# A nanobody against a Kribbella recombinase family protein

A glutamate projects from one helix of the target, its negative charge set right beside a leucine and an isoleucine. It belongs to a recombinase family protein from Kribbella, and the sequence used here may be just one domain. All structures and outcomes below are predictions, with no binding measurements behind them.

Target sequence: MTIIHGEIMEIKKPTRPFVAIYLRELKPMTASEMAHATSFLMTRARRRGFNPDEVEIFVEKLETAPAAFQKMADKLTERGERVMMIPSIKDLDGLGSPPLAVIEALTADRVEVLITGPVT

Starting nanobody: QVQLQESGGGLVQAGGSLRLSCKASGITVSDHVMTWYRQAPGKERELVALIARNGRTITVDSVKGRFTISRDNVQNTVYLEMNNLKPEDTAVYYCNAVDVNTGAEYWGQGTQVTVSS

Here is the predicted structure of the unmutated complex.
């Protein structure tokens, strides 16, 4: 790190990106399958230049109440730059609205949605 | 009667460009979420790009920077501009419209895009 006059660390509040990774359990998954999906999505976030401390993963279980989605949305609204990463629009199933309506609402709320493609 | 009619597909060499069109009748494209999907042989249909009613767009990671979705409300037409095409882009491309208020969903018949190496 170079000492720039007056700074070991930047004085300005960083506008750090926050990336919410949302993963919906579309069918029962083992812990191993979930860990693989998580690792896959983390690798994709890293390829886009996000550090691990800039990323939070929200996993939604096979349930009717989308508690993880709501927690994610609350955290996104606290950010100036709102980024969400999902494998596919099917991960937005079960939220009480069709996935495309959810996408439209997210874009209206200035959320950048990144779709990685299915976990392999 | 609602119709989505795709055109502009064809055979193109890798690195080439194509522009797909989806002409709509019976609906207004600006009142719907308009989406391009594609389906390669033996694979499930996958989303490529969408344009929301407010004009914001989303493009899947594999085509980001290469494909651009746009909308012409006067011509009632949605486009997919495809640049730097690769063999893995070979698929049937489908136009889709969803009325998010009623849930009504409409599909075109598809247009073939074949990218040769």
């Amino acid at each position: 790190m170079t000492i720039i006059h007056g700074e070991i660390m930047e004085i300005k509040k960083p506008t750090r990106p926050f990336v919410a990774i949302y993963l919906r359990e579309l069918k029962p998954m083992t812990a191993s399958e979930m860990a693989h999906a998580t690792s896959f999505l983390m690798t994709r976030a890293r390829r886009r230049g996000f550090n691990p401390d800039e990323v939070e993963i929200f996993v939604e279980k096979l349930e009717t109440a989308p508690a993880a989605f709501q927690k994610m949305a609350d955290k996104l609204t606290e950010r100036g730059e709102r980024v969400m990463m999902i494998p596919s629009i099917k991960d937005l199933d079960g939220l009480g609205s069709p996935p495309l309506a959810v996408i439209e609402a997210l874009t209206a709320d200035r959320v950048e949605v990144l779709i990685t493609g299915p976990v392999t | 009667q609602v119709q989505l009619q795709e055109s502009g597909g064809g055979l193109v060499q890798a690195g080439g460009s194509l522009r797909l069109s989806c002409k709509a009748s019976g609906i207004t494209v600006s009142d719907h979420v308009m989406t391009w999907y594609r389906q390669a042989p033996g694979k499930e249909r996958e989303l490529v790009a969408l344009i929301a009613r407010n004009g914001r767009t989303i493009t899947v990671d594999s085509v980001k920077g290469r494909f651009t979705i746009s909308r012409d409300n006067v011509q009632n037409t949605v486009y997919l501009e495809m640049n730097n095409l690769k063999p893995e882009d070979t698929a049937v491309y489908y136009c889709n419209a969803v009325d998010v208020n009623t849930g009504a969903e409409y599909w075109g018949q598809g247009t073939q895009v074949t990218v040769s190496s």

Numbering runs sequentially along each chain, without an antibody scheme. That glutamate is the target's E104, on a helix with L100, I103 and T107, near the strand residues V113 and I115. Each candidate makes one mutation in the working design, the best binder so far, and is compared with it.

## I to T at position 58

The binder's I58, in CDR2, lies against the target's I103, V113 and I115. What does a smaller, polar threonine do here?

The candidate ranks worse. T58 keeps the contact with I115 and hydrogen-bonds to the backbone of V113, but that probably does not repay the lost hydrophobic packing.

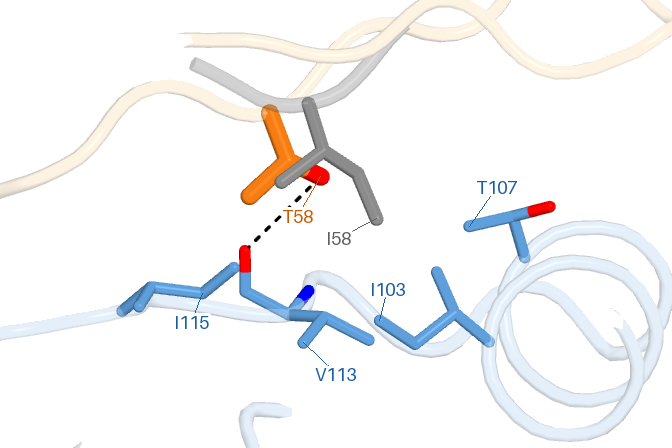
I to T at position 58 near the target's I103, V113 and I115, with the old side chain gray, the new one orange and target residues blue. Dashes in these pictures mark polar contacts in a single prediction; the text follows the consensus of the predictions, so the two can differ.

## L to Y at position 50

Also in CDR2, the binder's L50 rests on the target's I103. How does tyrosine compare?

It ranks far worse, and no reliable bound arrangement emerges. A long, rigid ring tipped with a hydroxyl may be hard to bury against this hydrophobic stretch of helix.

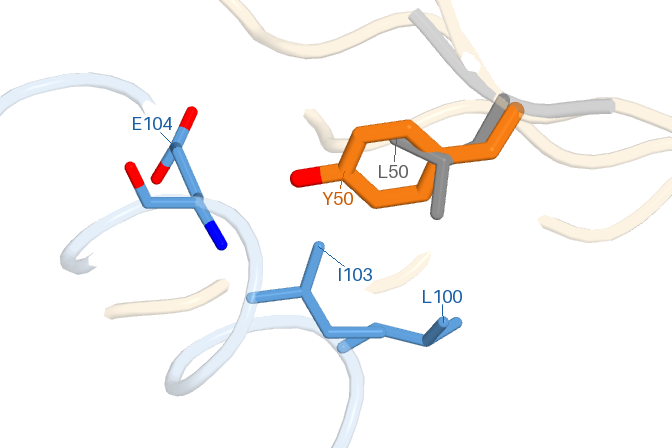
Position 50, L to Y, with the target's L100, I103 and E104.

## R to S at position 56

The binder's R56, in CDR2, touches the target's T107 and hydrogen-bonds to its backbone. What happens with a short serine?

The ranking is about the same, and arginine stays. S56 still touches T107 without the hydrogen bond. Elsewhere, the binder's E44 loses its salt bridge to the target's K90, and L50 loses contact with I103. Arginine's length and charge appear dispensable here.

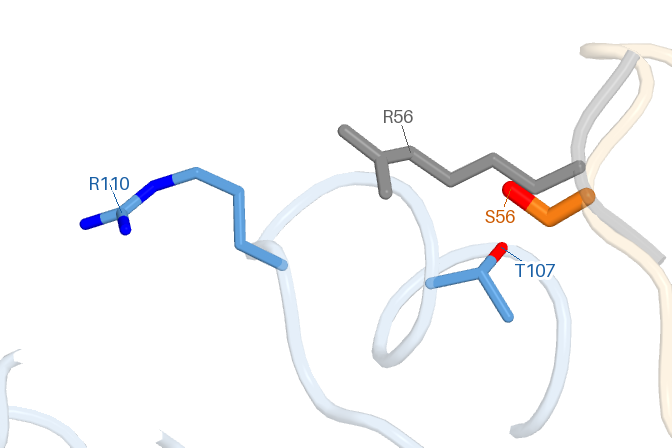
Position 56, R to S, with the target's T107 and R110.

## T to W at position 35

In CDR1, the binder's T35 only grazes the target's L100. What comes of putting tryptophan there?

This candidate ranks far worse, with no dependable model of the complex. The gap is probably too small for a double ring.

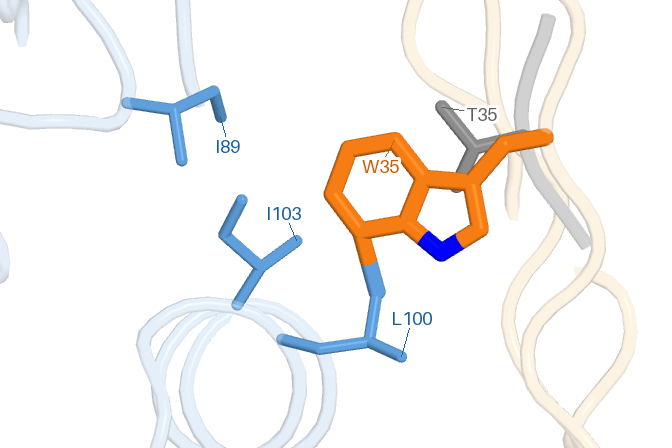
Position 35, T to W, with the target's I89, L100 and I103.

## G to H at position 103

The binder's G103, in CDR3, makes no consistent contact with the target. Does a histidine change the picture?

It ranks better and becomes the working design. H103 lies against P98, in the target loop just before the helix. Its ring probably adds contact surface where glycine has no side chain to offer.

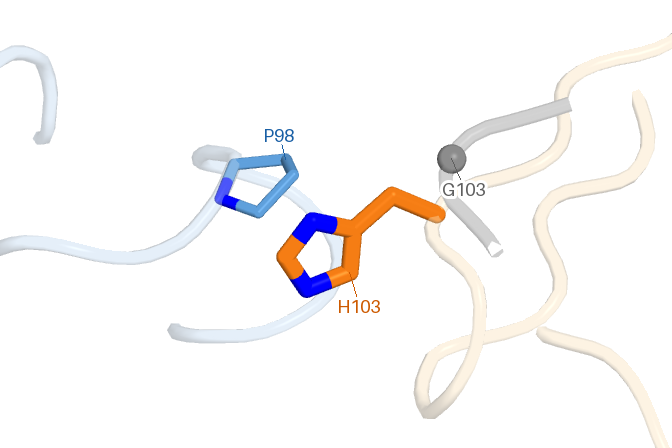
Position 103, G to H, with the target's P98.

## H to F at position 103

The binder's new H103 leans on the target's P98. How does a nonpolar phenylalanine fare in its place?

The two rank about level, so histidine is kept. F103 reaches the target's S97 and A101 as well as P98, yet the wider contact brings no clear gain. Either ring seems to serve.

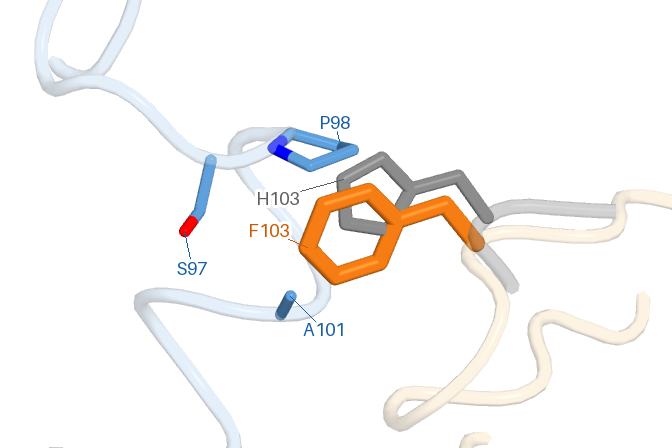
Position 103, H to F, with the target's S97, P98 and A101.

## A to R at position 52

In the working design, the binder's A52, in CDR2, just brushes the target's E104 and T107. What does arginine do so near the glutamate?

The result ranks far worse. R52 presses on the target's I103, E104 and T107 and hydrogen-bonds to T107, but forms no salt bridge. The binder's L50 and R56 lose their packing on I103 and T107, which suggests that the long chain displaces its neighbors.

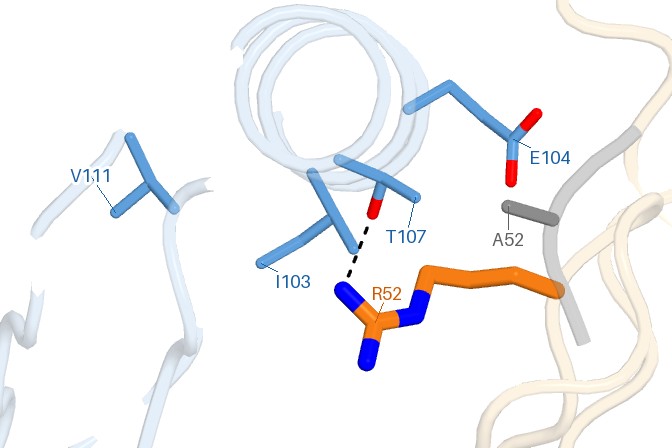
Position 52, A to R, with the target's I103, E104, T107 and V111.

## I to Y at position 58

The binder's I58 still spans the target's I103, V113 and I115. How does tyrosine suit this spot?

It ranks far worse, and the binder's placement becomes uncertain. Taken with the threonine result, this suggests that the space between helix and strand favors a medium-sized hydrophobic side chain.

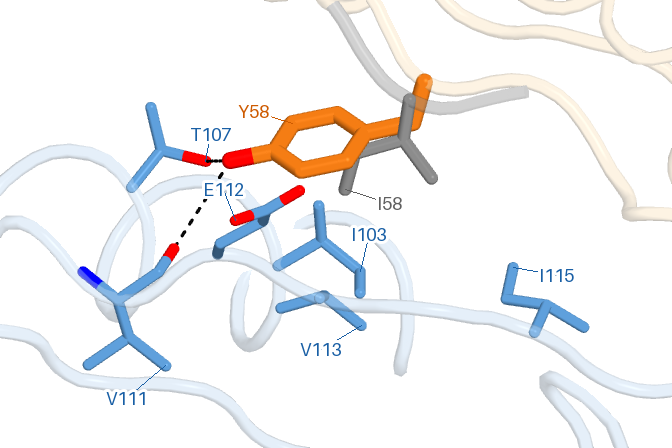
Position 58, I to Y, with the target's I103, V113, I115 and their neighbors.

## A to K at position 52

The binder's A52 has only light contact with the target's E104 and T107. Does lysine behave differently from arginine?

Lysine also ranks far worse, here without a trustworthy pose. Both are long and positive, so size and charge cannot be separated, but crowding is a plausible cause.

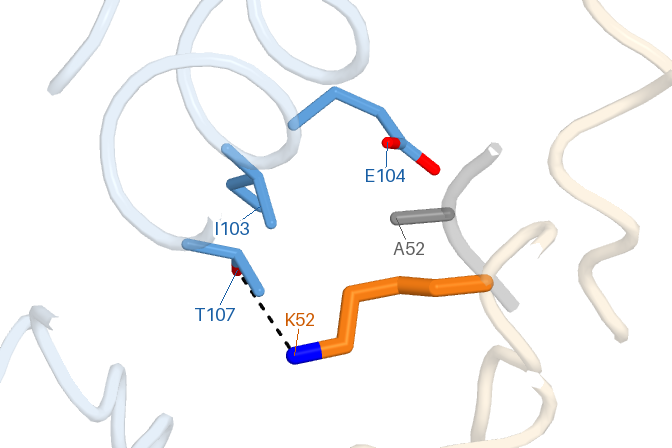
Position 52, A to K, with the target's I103, E104 and T107.

## N to Q at position 54

The binder's N54, in CDR2, hydrogen-bonds to the backbone of the target's T107. What follows from lengthening it to glutamine?

The ranking hardly moves, and asparagine remains. Q54 merely skims the target's E104, T107 and A108, while the binder's R56 and I58 lose their packing on T107 and I103. The hydrogen bond seems to count for little.

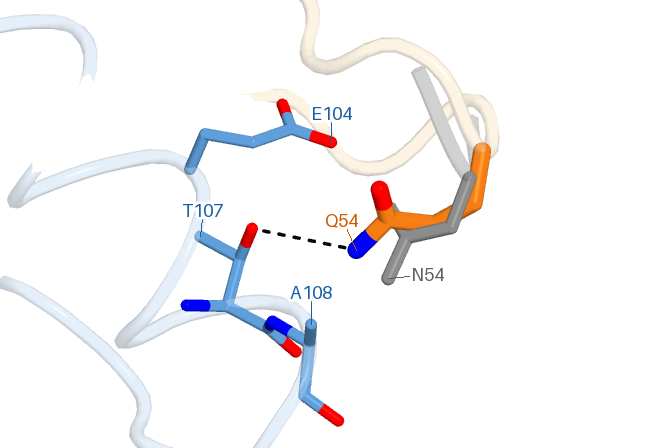
Position 54, N to Q, with the target's E104, T107 and A108.

## L to F at position 50

The binder's L50 sits on the target's I103. What about phenylalanine, a ring without tyrosine's hydroxyl?

This one ranks worse. F50 covers the target's L100, I103 and E104, and the binder's A52 settles onto E104. However, the binder's I58, V98 and V100 lose their contacts with I103, L100 and E104, respectively. The ring probably makes its contacts at their expense.

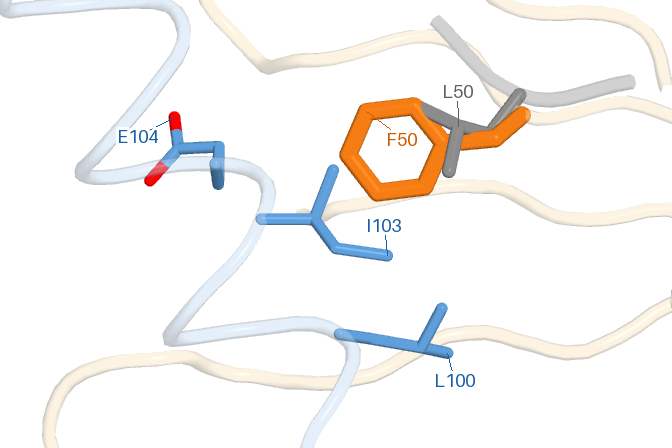
Position 50, L to F, with the target's L100, I103 and E104.

## R to L at position 53

The binder's R53, in CDR2, lies along the target's E104, forming a salt bridge and a hydrogen bond from its own backbone. What happens when leucine replaces it?

The candidate ranks better and is the new working design. L53 keeps the packing and the backbone hydrogen bond. The binder's A52 and H103 gain contacts with the target's T107 and S97, while I58 loses I103. The salt bridge may be too exposed to contribute much, and the less flexible leucine can still cover glutamate's carbon chain.

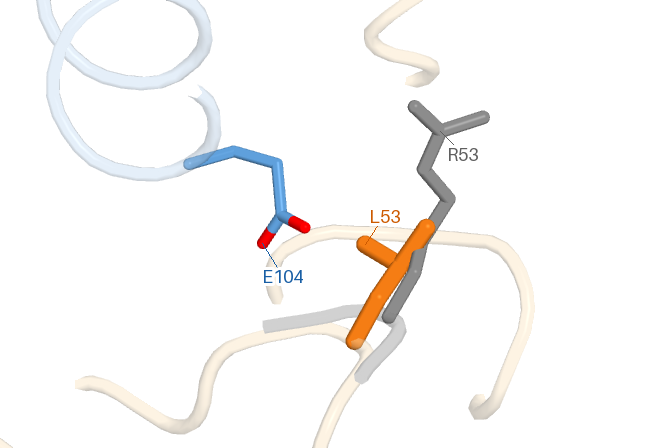
Position 53, R to L, with the target's E104.

## L to H at position 50

The binder's L50 still meets the target's I103. How does histidine's smaller, polar ring do?

It ranks worse. H50 makes only glancing contact with the target's L100 and I103. The binder's L47 gains I115, but V33 loses L100. A flat, polar ring probably matches this surface less well than leucine.

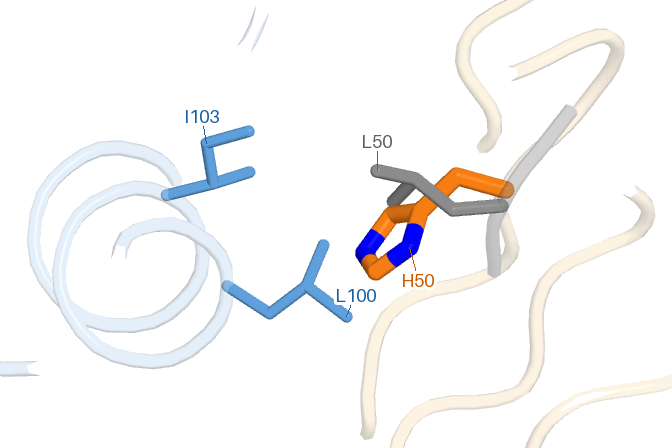
Position 50, L to H, with the target's L100 and I103.

## L to Q at position 50

Glutamine is close in size to the binder's L50, which contacts the target's I103. What does this exchange bring?

The candidate ranks far worse, and no convincing complex is predicted. Burying an amide is probably costly here. Across all four replacements, the position seems to need both leucine's shape and its hydrophobicity.

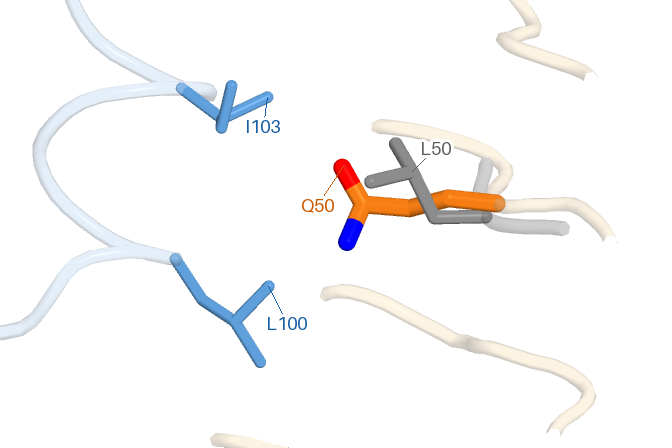
Position 50, L to Q, with the target's L100 and I103.

## D to T at position 31

The binder's D31, in CDR1, has no lasting contact with the target. Does an uncharged threonine make a difference?

The ranking is essentially unchanged, and aspartate is retained. T31 makes no lasting contact either, as expected of a position outside the interface.

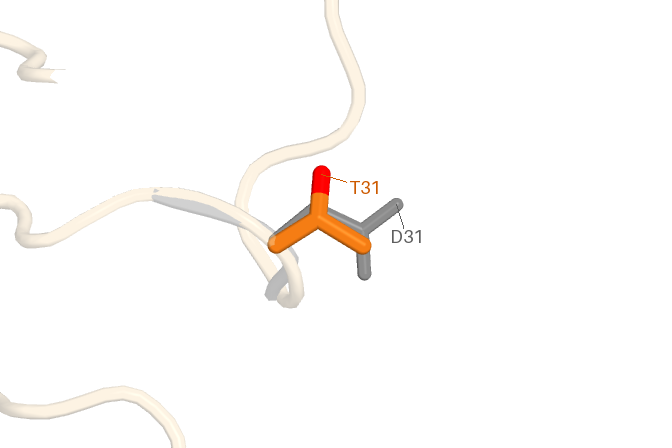
Position 31, D to T, with no target residue near enough to be drawn.

## R to G at position 56

The binder's R56 rests against the target's T107. What happens with no side chain at all?

Glycine ranks worse. G56 has no stable target contact, and the binder's H103 loses the target's S97. Since serine was tolerated, even a short side chain may suffice to meet T107 or steady the loop.

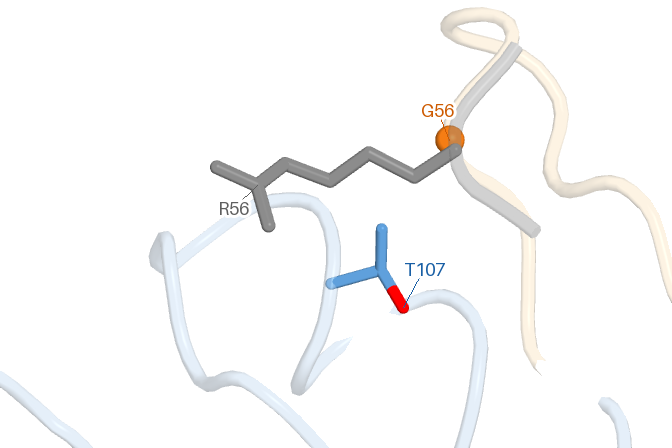
Position 56, R to G, with the target's T107.

## N to S at position 96

The binder's N96, in CDR3, lightly touches the target's L100. How does the shorter serine fare?

It ranks about the same, so the mutation is not kept. S96 makes no regular target contact, and the binder's H103 loses S97. Both contacts appear marginal here.

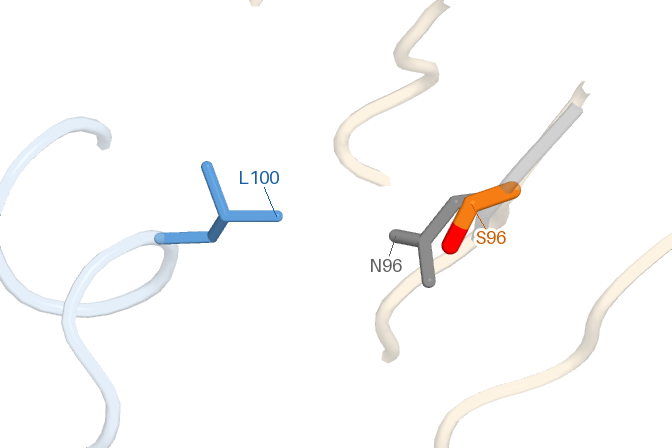
Position 96, N to S, with the target's L100.

## The final design

The best design carries G to H at position 103 and R to L at position 53. It ranks far better than the starting nanobody, and its interface is predicted with confidence.

Final sequence: QVQLQESGGGLVQAGGSLRLSCKASGITVSDHVMTWYRQAPGKERELVALIALNGRTITVDSVKGRFTISRDNVQNTVYLEMNNLKPEDTAVYYCNAVDVNTHAEYWGQGTQVTVSS

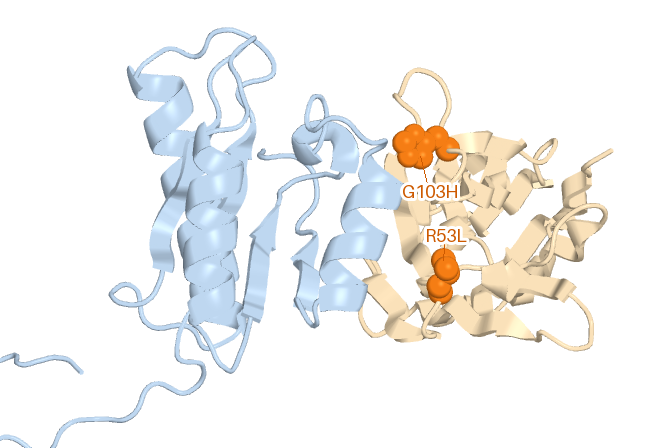
The whole final complex, with the target pale blue, the binder pale orange and the side chains that differ from the start as orange spheres.

## What this target wants from a binder

The predictions favor close, largely hydrophobic cover of the target's helix and strand. The binder's V33 and V98 meet L100, its L50 meets I103, its V100 meets A101 and E104, and its I58 and V60 lie along the strand at I115. Positions 50 and 58 do best with their medium-sized aliphatic side chains.

Around this core, the models favor a ring at binder position 103 against the target's P98, leucine over arginine at 53 against E104, and at least a short side chain at 56 beside T107. Framework contacts complete the site, though no mutation tests them: the binder's Y37 and L47 touch I89, E44 pairs with K90, and D61 pairs with R44 and R48 while making a backbone hydrogen bond to I115.

The predictions argue against rings or polar groups at binder positions 50 and 58, tryptophan at 35, long positive side chains at 52, and glycine at 56. They favor additions that leave the core packing largely intact, and give no reason to add positive charge simply because E104 is nearby.